User: The target is an EVE domain-containing protein from a Candidatus Saccharibacteria bacterium.

Target sequence: MEYWLVKADPETDYSIDDLKRDKHTVWDGVHNFAAIGHIKRMNPGDFVYIYHSQKAKSIVGMAEVSGNPFENHDDPRPSWAVELTFVKKTRPVTLQDIKNEPICADWQLVRNSRLSVMPVPRSVNTWLEQQTAESD

Starting minibinder: QPLDPNSPESRERARRRHQRRIALLRRQGKLAKYLRYFRRYQRFIRRNGTEQATPEELDELFGDDEDFSHETIDALYYLVNQ

In silico complex, binder last:
């Protein structure tokens, strides 16, 4: 079981509230080759953190991979997609919180601001679970 | 129920997403600037013989402007190929 992160701009693309309303969605429109490579490695049952880009710059919820990744044949450029199913909204974990955390220092979210799909290393996920649990 | 990524509905959803992003760029007064960046981007991929820049290469080219992202490039591809 693996953990992933995907980015969307809530104003122009898709929000955690849209995902909650819809329950299921196809996460599509991914053309960057590195991001495609990550989508292709996803398996049903993997978890995905939803990150709101642009102004929000925060992890705001979770989804589950609910189907095998597939190629989008109708896109004029190489594109892959995957079905995601809503799991929960979480308290926001901001990019600044993540940048201040030494466990996250080598994570692609910190090192590569333009990557829109990435794995979450085990140690980072352990920290994220603590941050999103709403416990004190 | 079952989602069909190749359906007309999926293509319409993508089209609307691109239109919303272009409308936002116009509202922000950024469209002309980002069309110039897009032409610079296209020159870069042509000169380097690649289909697209890596995230690291985009960061090197446009690092001061995080809003000029792959998602913005995708919307600009849509706009110029209408």
């Amino acid at each position: 079981m693996e953990y992933w992160l995907v980015k969307a701009d809530p104003e122009t693309d898709y929000s955690i509230d849209d995902l909650k309303r819809d329950k299921h969605t196809v996460w599509d429109g991914v053309h960057n080759f590195a991001a495609i490579g990550h989508i292709k490695r996803m398996n049903p049952g993997d978890f995905v953190y939803i990150y709101h880009s642009q102004k929000a710059k925060s992890i705001v919820g979770m989804a589950e991979v609910s189907g095998n990744p597939f190629e989008n044949h109708d896109d004029p450029r190489p594109s892959w997609a995957v079905e995601l199913t809503f799991v929960k909204k979480t308290r926001p974990v901001t990019l600044q919180d993540i940048k201040n955390e030494p466990i996250c220092a080598d994570w692609q979210l910190v090192r590569n601001s333009r990557l829109s799909v990435m794995p979450v290393p085990r140690s980072v996920n352990t920290w994220l679970e603590q941050q999103t649990a709403e416990s004190d | 129920q079952p989602l069909d990524p190749n359906s007309p509905e999926s293509r319409e959803r993508a089209r609307r997403r691109h239109q919303r992003r272009i409308a936002l760029l116009r509202r922000q007064g950024k469209l002309a600037k980002y069309l110039r960046y897009f032409r610079r981007y296209q020159r870069f991929i042509r000169r380097n013989g690649t289909e697209q820049a890596t995230p690291e290469e985009l960061d090197e080219l446009f690092g001061d402007d995080e809003d000029f992202s792959h998602e913005t490039i995708d919307a600009l591809y849509y706009l110029v190929n209408q």

All structures and effects of sequence changes here are inferred from computer predictions, not measured.

In the first round, would R11->E + D65->N in the binder be expected to raise or lower binding?

Reply: Lower it, most likely. Binder R11, in helix 1, forms a salt bridge with target D74, while the backbone of binder D65 hydrogen-bonds to target R114. Glutamate might repel D74, but the variant has no reliable pose, and neither change is tested alone. The starting design remains the template.

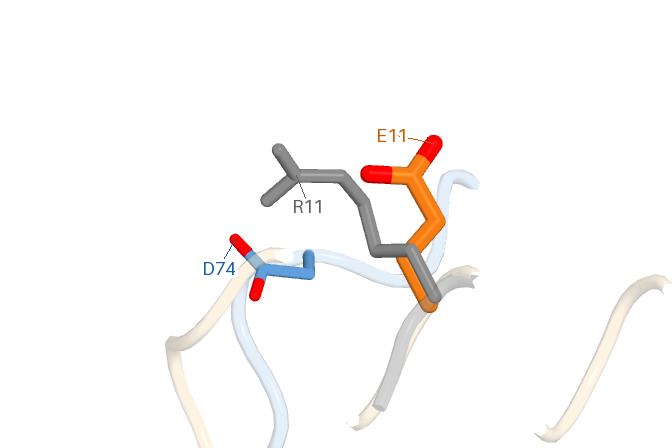
R11->E beside target D74, with the old side chain gray, the new one orange and target residues blue. Dashes in these pictures mark polar contacts in a single prediction; the text counts only contacts that most of the models share.

User: Is F68->I an upgrade over the template?

Reply: No, it's a predicted downgrade. Binder F68 sits in a loop and hydrogen-bonds to target R114 through its backbone. Isoleucine has the same backbone atoms, yet the variant cannot be placed with confidence. Perhaps the aromatic ring helps shape the loop.

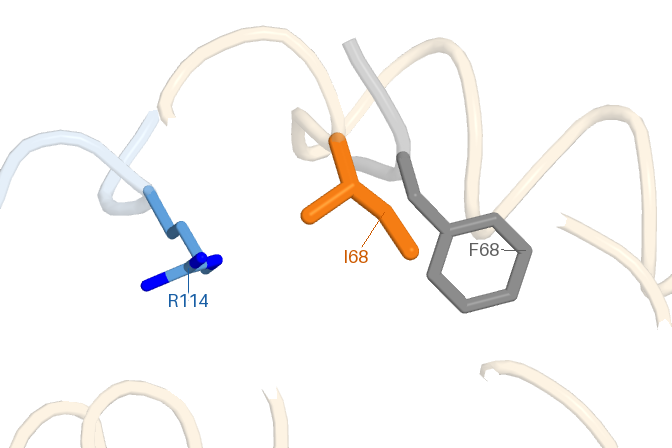
F68->I beside target R114.

User: Would swapping the template for the H70->Y variant improve our hit?

Reply: Yes, a large predicted improvement. In helix 4, tyrosine keeps histidine's hydrogen bond and packing with target N32 and also lies against target R114. The longer aromatic side chain plausibly spans these neighbours better.

Elsewhere, binder E51 gains a salt bridge to target R77, binder F62 packs against R114, and the backbone of binder D67 bonds to target Q54. Some contacts go, including binder R13's salt bridge to target D28. This becomes the template.

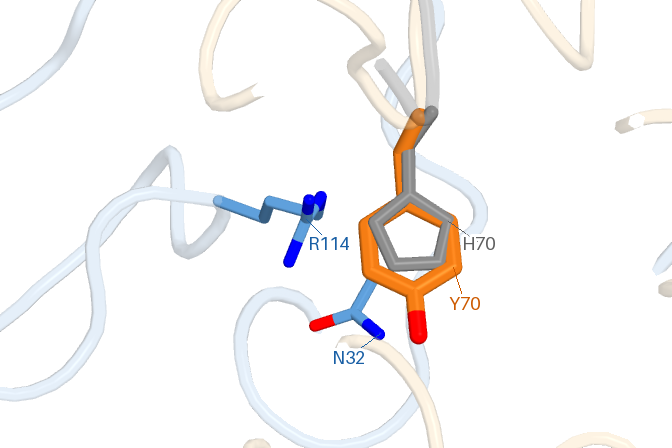
H70->Y with target N32 and R114.

User: Does R20->V + D67->Y + S69->Y reduce affinity?

Reply: Yes, predicted affinity drops sharply. Binder R20 rests against target T12 and bonds to its backbone, loop residue D67 pairs with target K57, and binder S69 only grazes target Q54. No dependable pose emerges. Lost polar contacts or a loop crowded by tyrosines could be responsible.

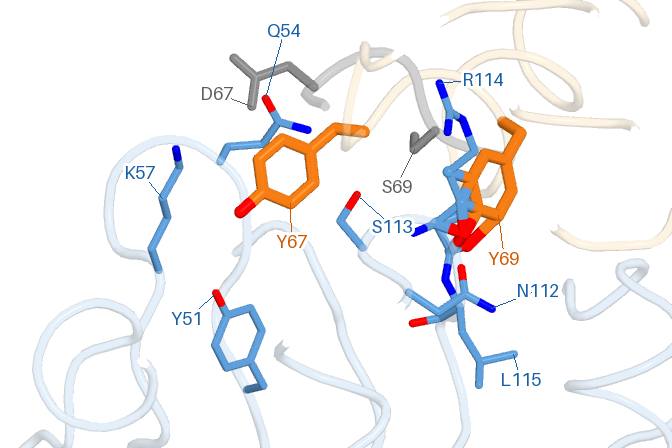
S69->Y and D67->Y near target Q54, K57 and R114.

User: Tell me whether F62->Q + F68->S + E71->Q leaves binding better or worse.

Reply: Much worse in the prediction, with no trustworthy placement. Binder F62 and F68 both engage target R114, and binder E71 hydrogen-bonds to target S116. Replacing the phenylalanines with polar residues may loosen the structure around R114, though the change at 71 could also contribute.

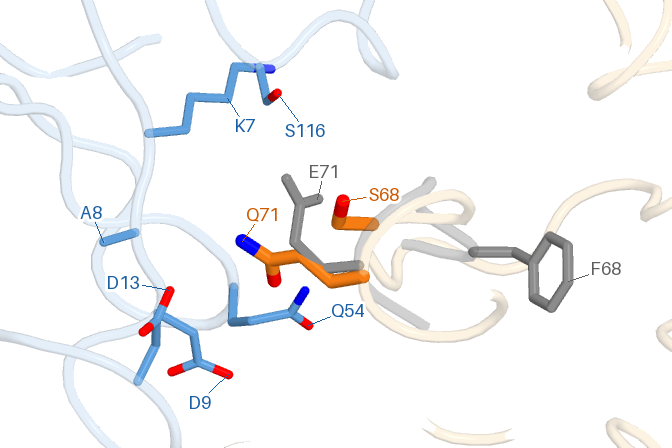
E71->Q and F68->S near target D9, Q54 and S116.

User: How does E51->L compare with the template in affinity?

Reply: It is predicted to fall far short. This binder loop residue trades its salt bridge with target R77 for packing against target F33. Binder Q52 gains hydrogen bonds, but binder F62 stops packing against target R114, and binder D67 loses target Q54 and K57. In this template, the new contacts apparently cannot make up for the old ones.

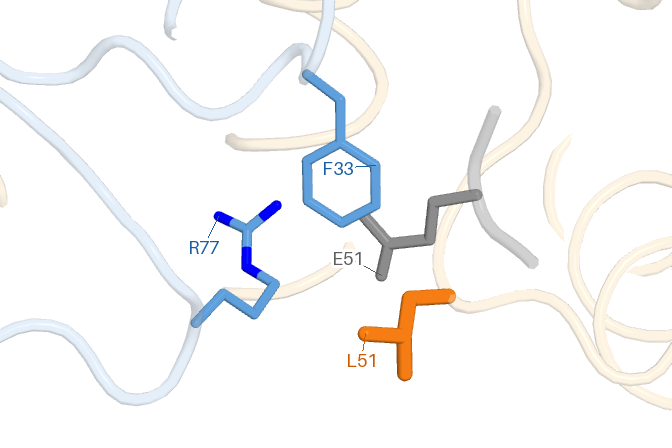
E51->L with target F33 and R77.

User: Would P5->Y + R20->Y + E66->Q be expected to raise or lower binding?

Reply: Lower it, most likely by a lot. Binder P5, R20 and E66 touch target F70, T12 and S113 respectively, and the variant's contacts are too uncertain to read. Replacing R20 again accompanies a loss, which hints that its bond to T12 matters without isolating it.

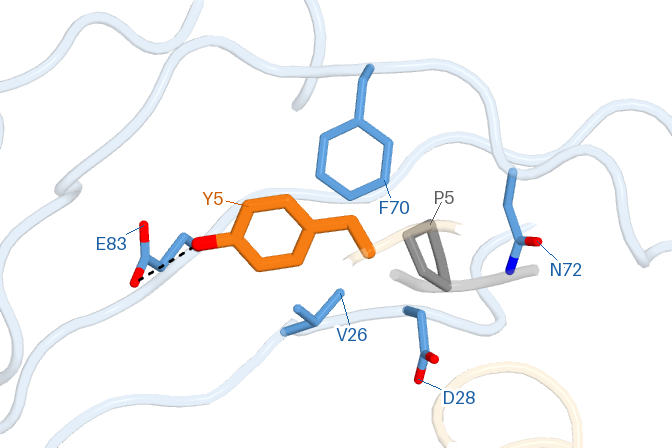
P5->Y near target V26, F70 and N72.

User: Is R21->M + D65->E + D67->F an upgrade?

Reply: No, it's a large predicted downgrade, with no settled binding mode. Binder R21 and D67 form salt bridges with target D13 and K57 respectively, and their hydrophobic replacements cannot. That is a plausible cause, though lengthening binder D65 might also disturb the loop beside target R114.

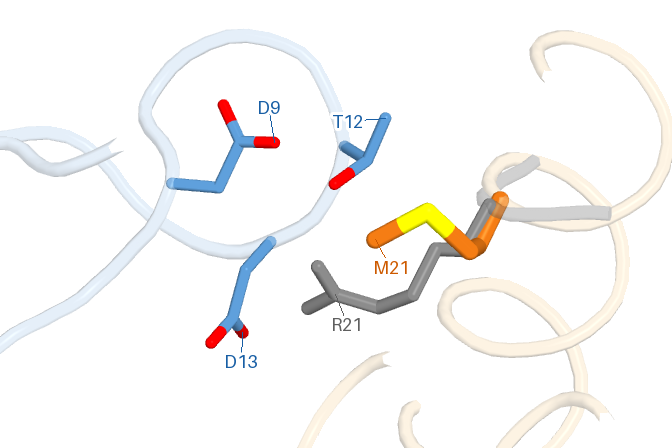
R21->M with target D9, T12 and D13.

User: Would moving to Q19->E + P55->L + Y77->R improve our hit?

Reply: Yes, a predicted improvement. In helix 3, binder P55 touches target N112, whereas leucine reaches target R114 and L115. Binder position 19 has no lasting contact either way, and the new binder R77 still packs against target R77, now bringing like charges together.

Binder R13 and Q52 regain polar contacts, while binder E51 loses its salt bridge. Leucine's nonpolar packing is a plausible source of the gain, but it is not isolated here. All three changes enter the template.

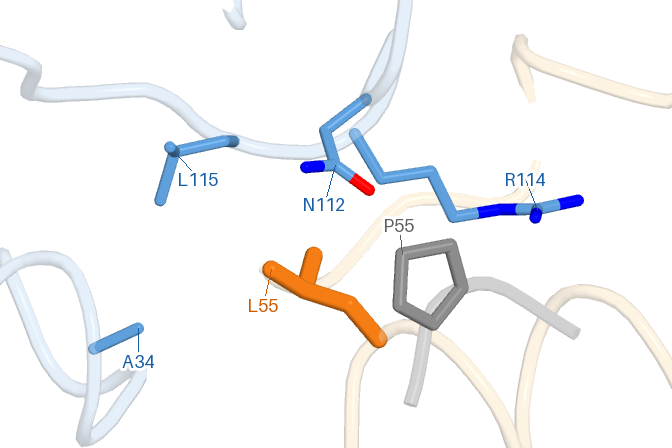
P55->L with target A34, N112, R114 and L115.

User: Does Y70->W + E71->L reduce affinity?

Reply: Yes, modelled affinity falls steeply, and the pose becomes unreliable. Binder Y70 hydrogen-bonds to target N32, and binder E71 to target S116. Tryptophan is bulkier and lacks the hydroxyl, while leucine's side chain cannot hydrogen-bond, so either may suit this polar patch poorly.

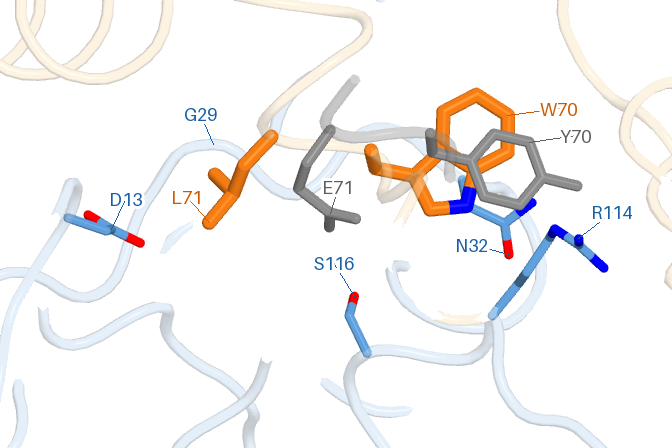
Y70->W and E71->L near target N32, R114 and S116.

User: Does L55->F leave binding better or worse?

Reply: Neither; predicted binding looks about equal. Phenylalanine keeps leucine's contacts with target R114 and L115 and adds N32, A34 and N112. However, binder Y70 loses its hydrogen bond to N32, which may offset the broader packing. The template keeps L55.

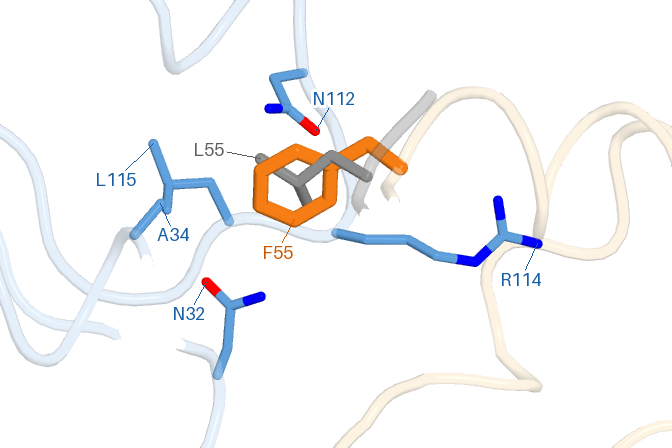
L55->F with target N32, A34, N112, R114 and L115.

User: How does Q52->M + E71->K compare with the template?

Reply: It falls far short in computed affinity and yields no credible pose. Binder Q52 hydrogen-bonds to target N32 and the backbone of H31 and F33, a job for an amide that methionine cannot take over. Lysine also reverses the charge facing target S116. Either change could explain the loss.

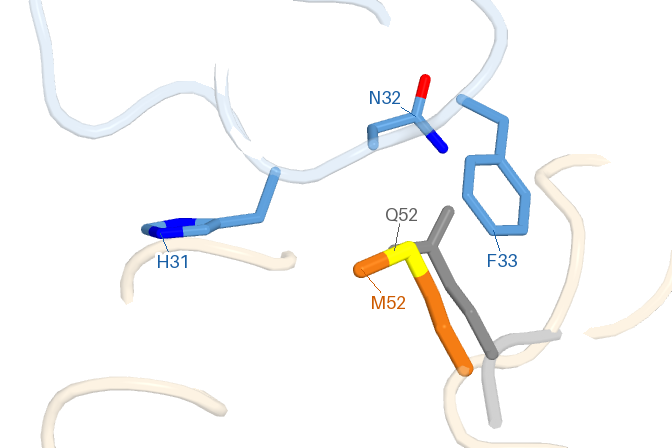
Q52->M with target H31, N32 and F33.

User: Would R21->L be expected to raise or lower binding?

Reply: Lower it greatly, the prediction says. Binder R21 forms a salt bridge with target D13, and this change alone leaves the binder without a convincing placement. That suggests this acidic patch needs arginine's charge, reach or both.

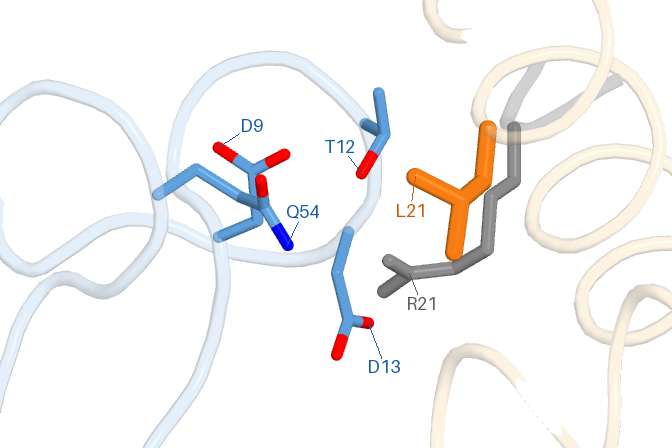
R21->L with target D9, T12, D13 and Q54.

User: Is L3->I + H18->N an upgrade?

Reply: Yes, it's a predicted upgrade. Binder position 3, in the opening loop, rests against target V26 with either side chain, and position 18 in helix 1 makes no steady contact before or after. The contacts don't explain the gain. Both changes join the template.

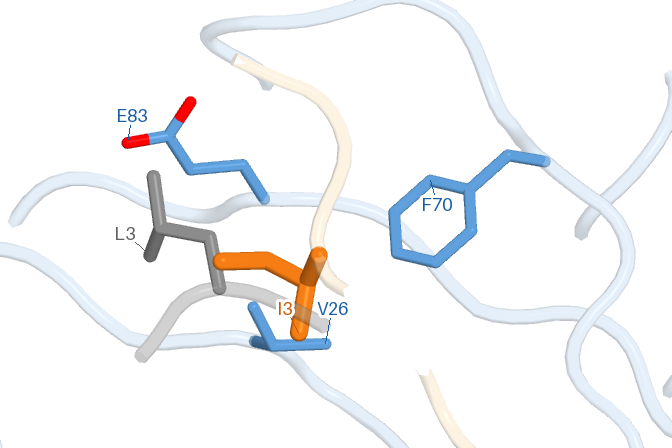
L3->I with target V26, F70 and E83.

User: Would adopting K33->L + E51->L improve our hit?

Reply: No, it's predicted to be a lateral change, so the template stays. Binder position 33, in helix 2, stays off the interface, and position 51 touches target F33 as either residue. E51 now has no salt bridge to lose, which may be why a previously costly leucine is tolerated, although K33->L could be compensating.

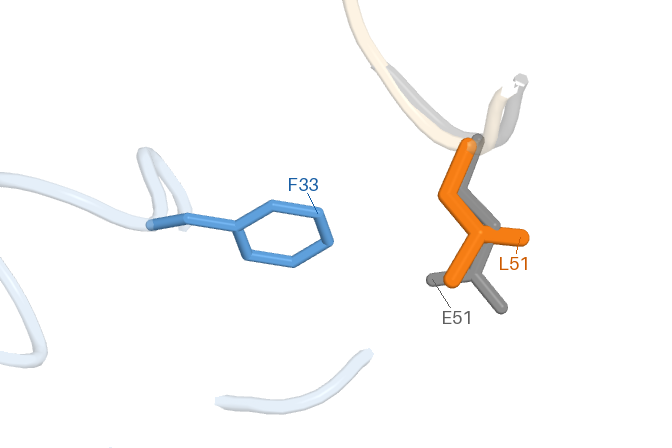
E51->L beside target F33.

User: Does R17->H + R21->K reduce affinity?

Reply: Yes, predicted affinity decreases greatly, and the new contacts are uncertain. Binder R17 and R21 form salt bridges with target D28 and D13 respectively. Histidine is shorter and mostly neutral, while lysine keeps the charge but lacks arginine's broad hydrogen-bonding head. The pairing leaves open whether lysine alone would do.

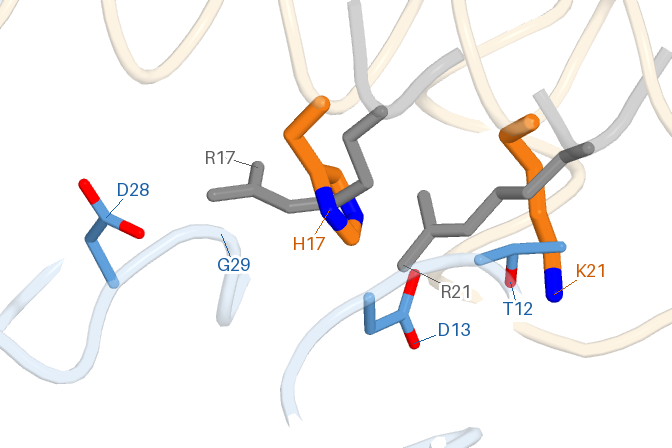
R17->H and R21->K with target T12, D13, D28 and G29.

User: Tell me whether I3->F + N6->Y + L55->P leaves binding better or worse.

Reply: Far worse, as modelled. Binder F3 still touches target V26. Where binder N6 only brushes target H73, tyrosine packs against target N72 and H73 and bonds to the backbone of target E71. Proline, however, keeps target N112 while losing R114 and L115. That fits the earlier gain with leucine, though the new aromatics may carry costs too.

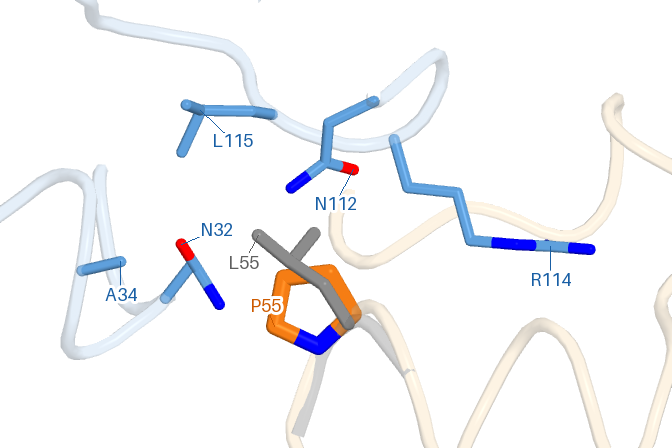
L55->P near target N112, R114 and L115.

User: How does S10->G + R47->E + S69->T compare with the template?

Reply: It outperforms the template in predicted affinity. Binder positions 10 and 47, in helices 1 and 2, have no persistent target contact, and position 69 only skims target R114 either way. Binder P2 gains packing with target H24 and T25, and binder P5 with target V26, while binder E66 loses a hydrogen bond to target S113. The benefit may be indirect, through a shift in the opening loop. All three changes are kept.

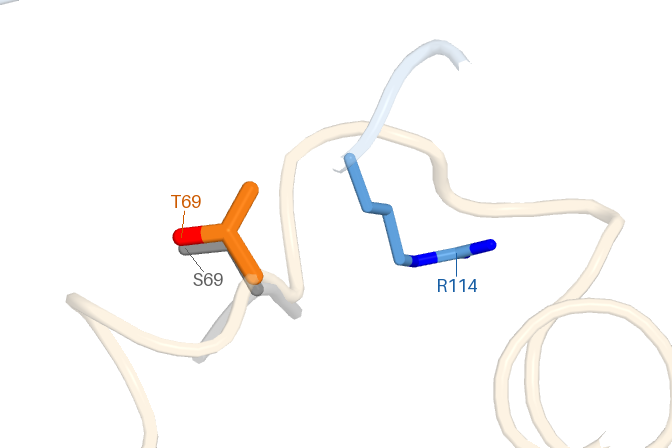
S69->T beside target R114.

User: Which design is best overall?

Reply: The current template, which is predicted to bind far better than the start and has a confidently modelled interface. It carries L3->I + S10->G + H18->N + Q19->E + R47->E + P55->L + S69->T + H70->Y + Y77->R.

Final sequence: QPIDPNSPEGRERARRRNERRIALLRRQGKLAKYLRYFRRYQRFIRENGTEQATLEELDELFGDDEDFTYETIDALRYLVNQ

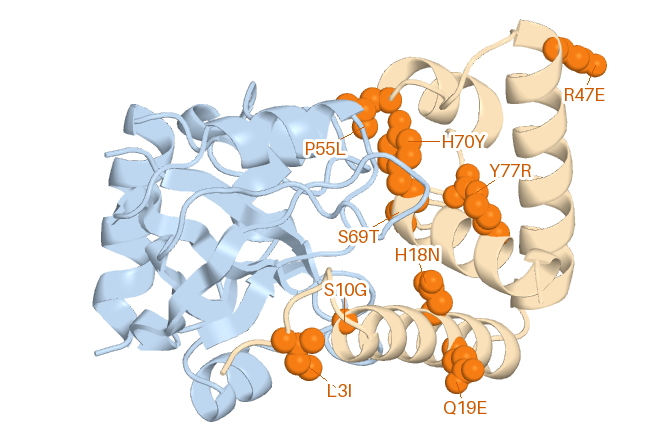
The final complex, with the target pale blue, the binder pale orange and side chains that differ from the start as orange spheres.

User: What does this target want from a binder?

Reply: The predictions favor tyrosine at binder position 70 against target N32, the clearest single gain, and leucine or phenylalanine at 55 against target R114 and L115. R114 is a hub, also held by packing from binder L58, a salt bridge from D59 and the backbones of F62, D65 and F68.

They also favor arginines at binder positions 17, 20 and 21 facing target T12, D13 and D28, with the firmest evidence for R21. Hydrogen-bonding side chains at binder Q52 and E71 look worth keeping, though that rests on combined changes. Binder P2 and P5 add nonpolar packing around target V26.

The predictions argue against leucine at binder position 21, isoleucine at 68, probably proline at 55, and replacing E51 while it holds a salt bridge. They warn against trading polar partners for hydrophobic bulk, since extra packing alone does not reliably improve predicted binding.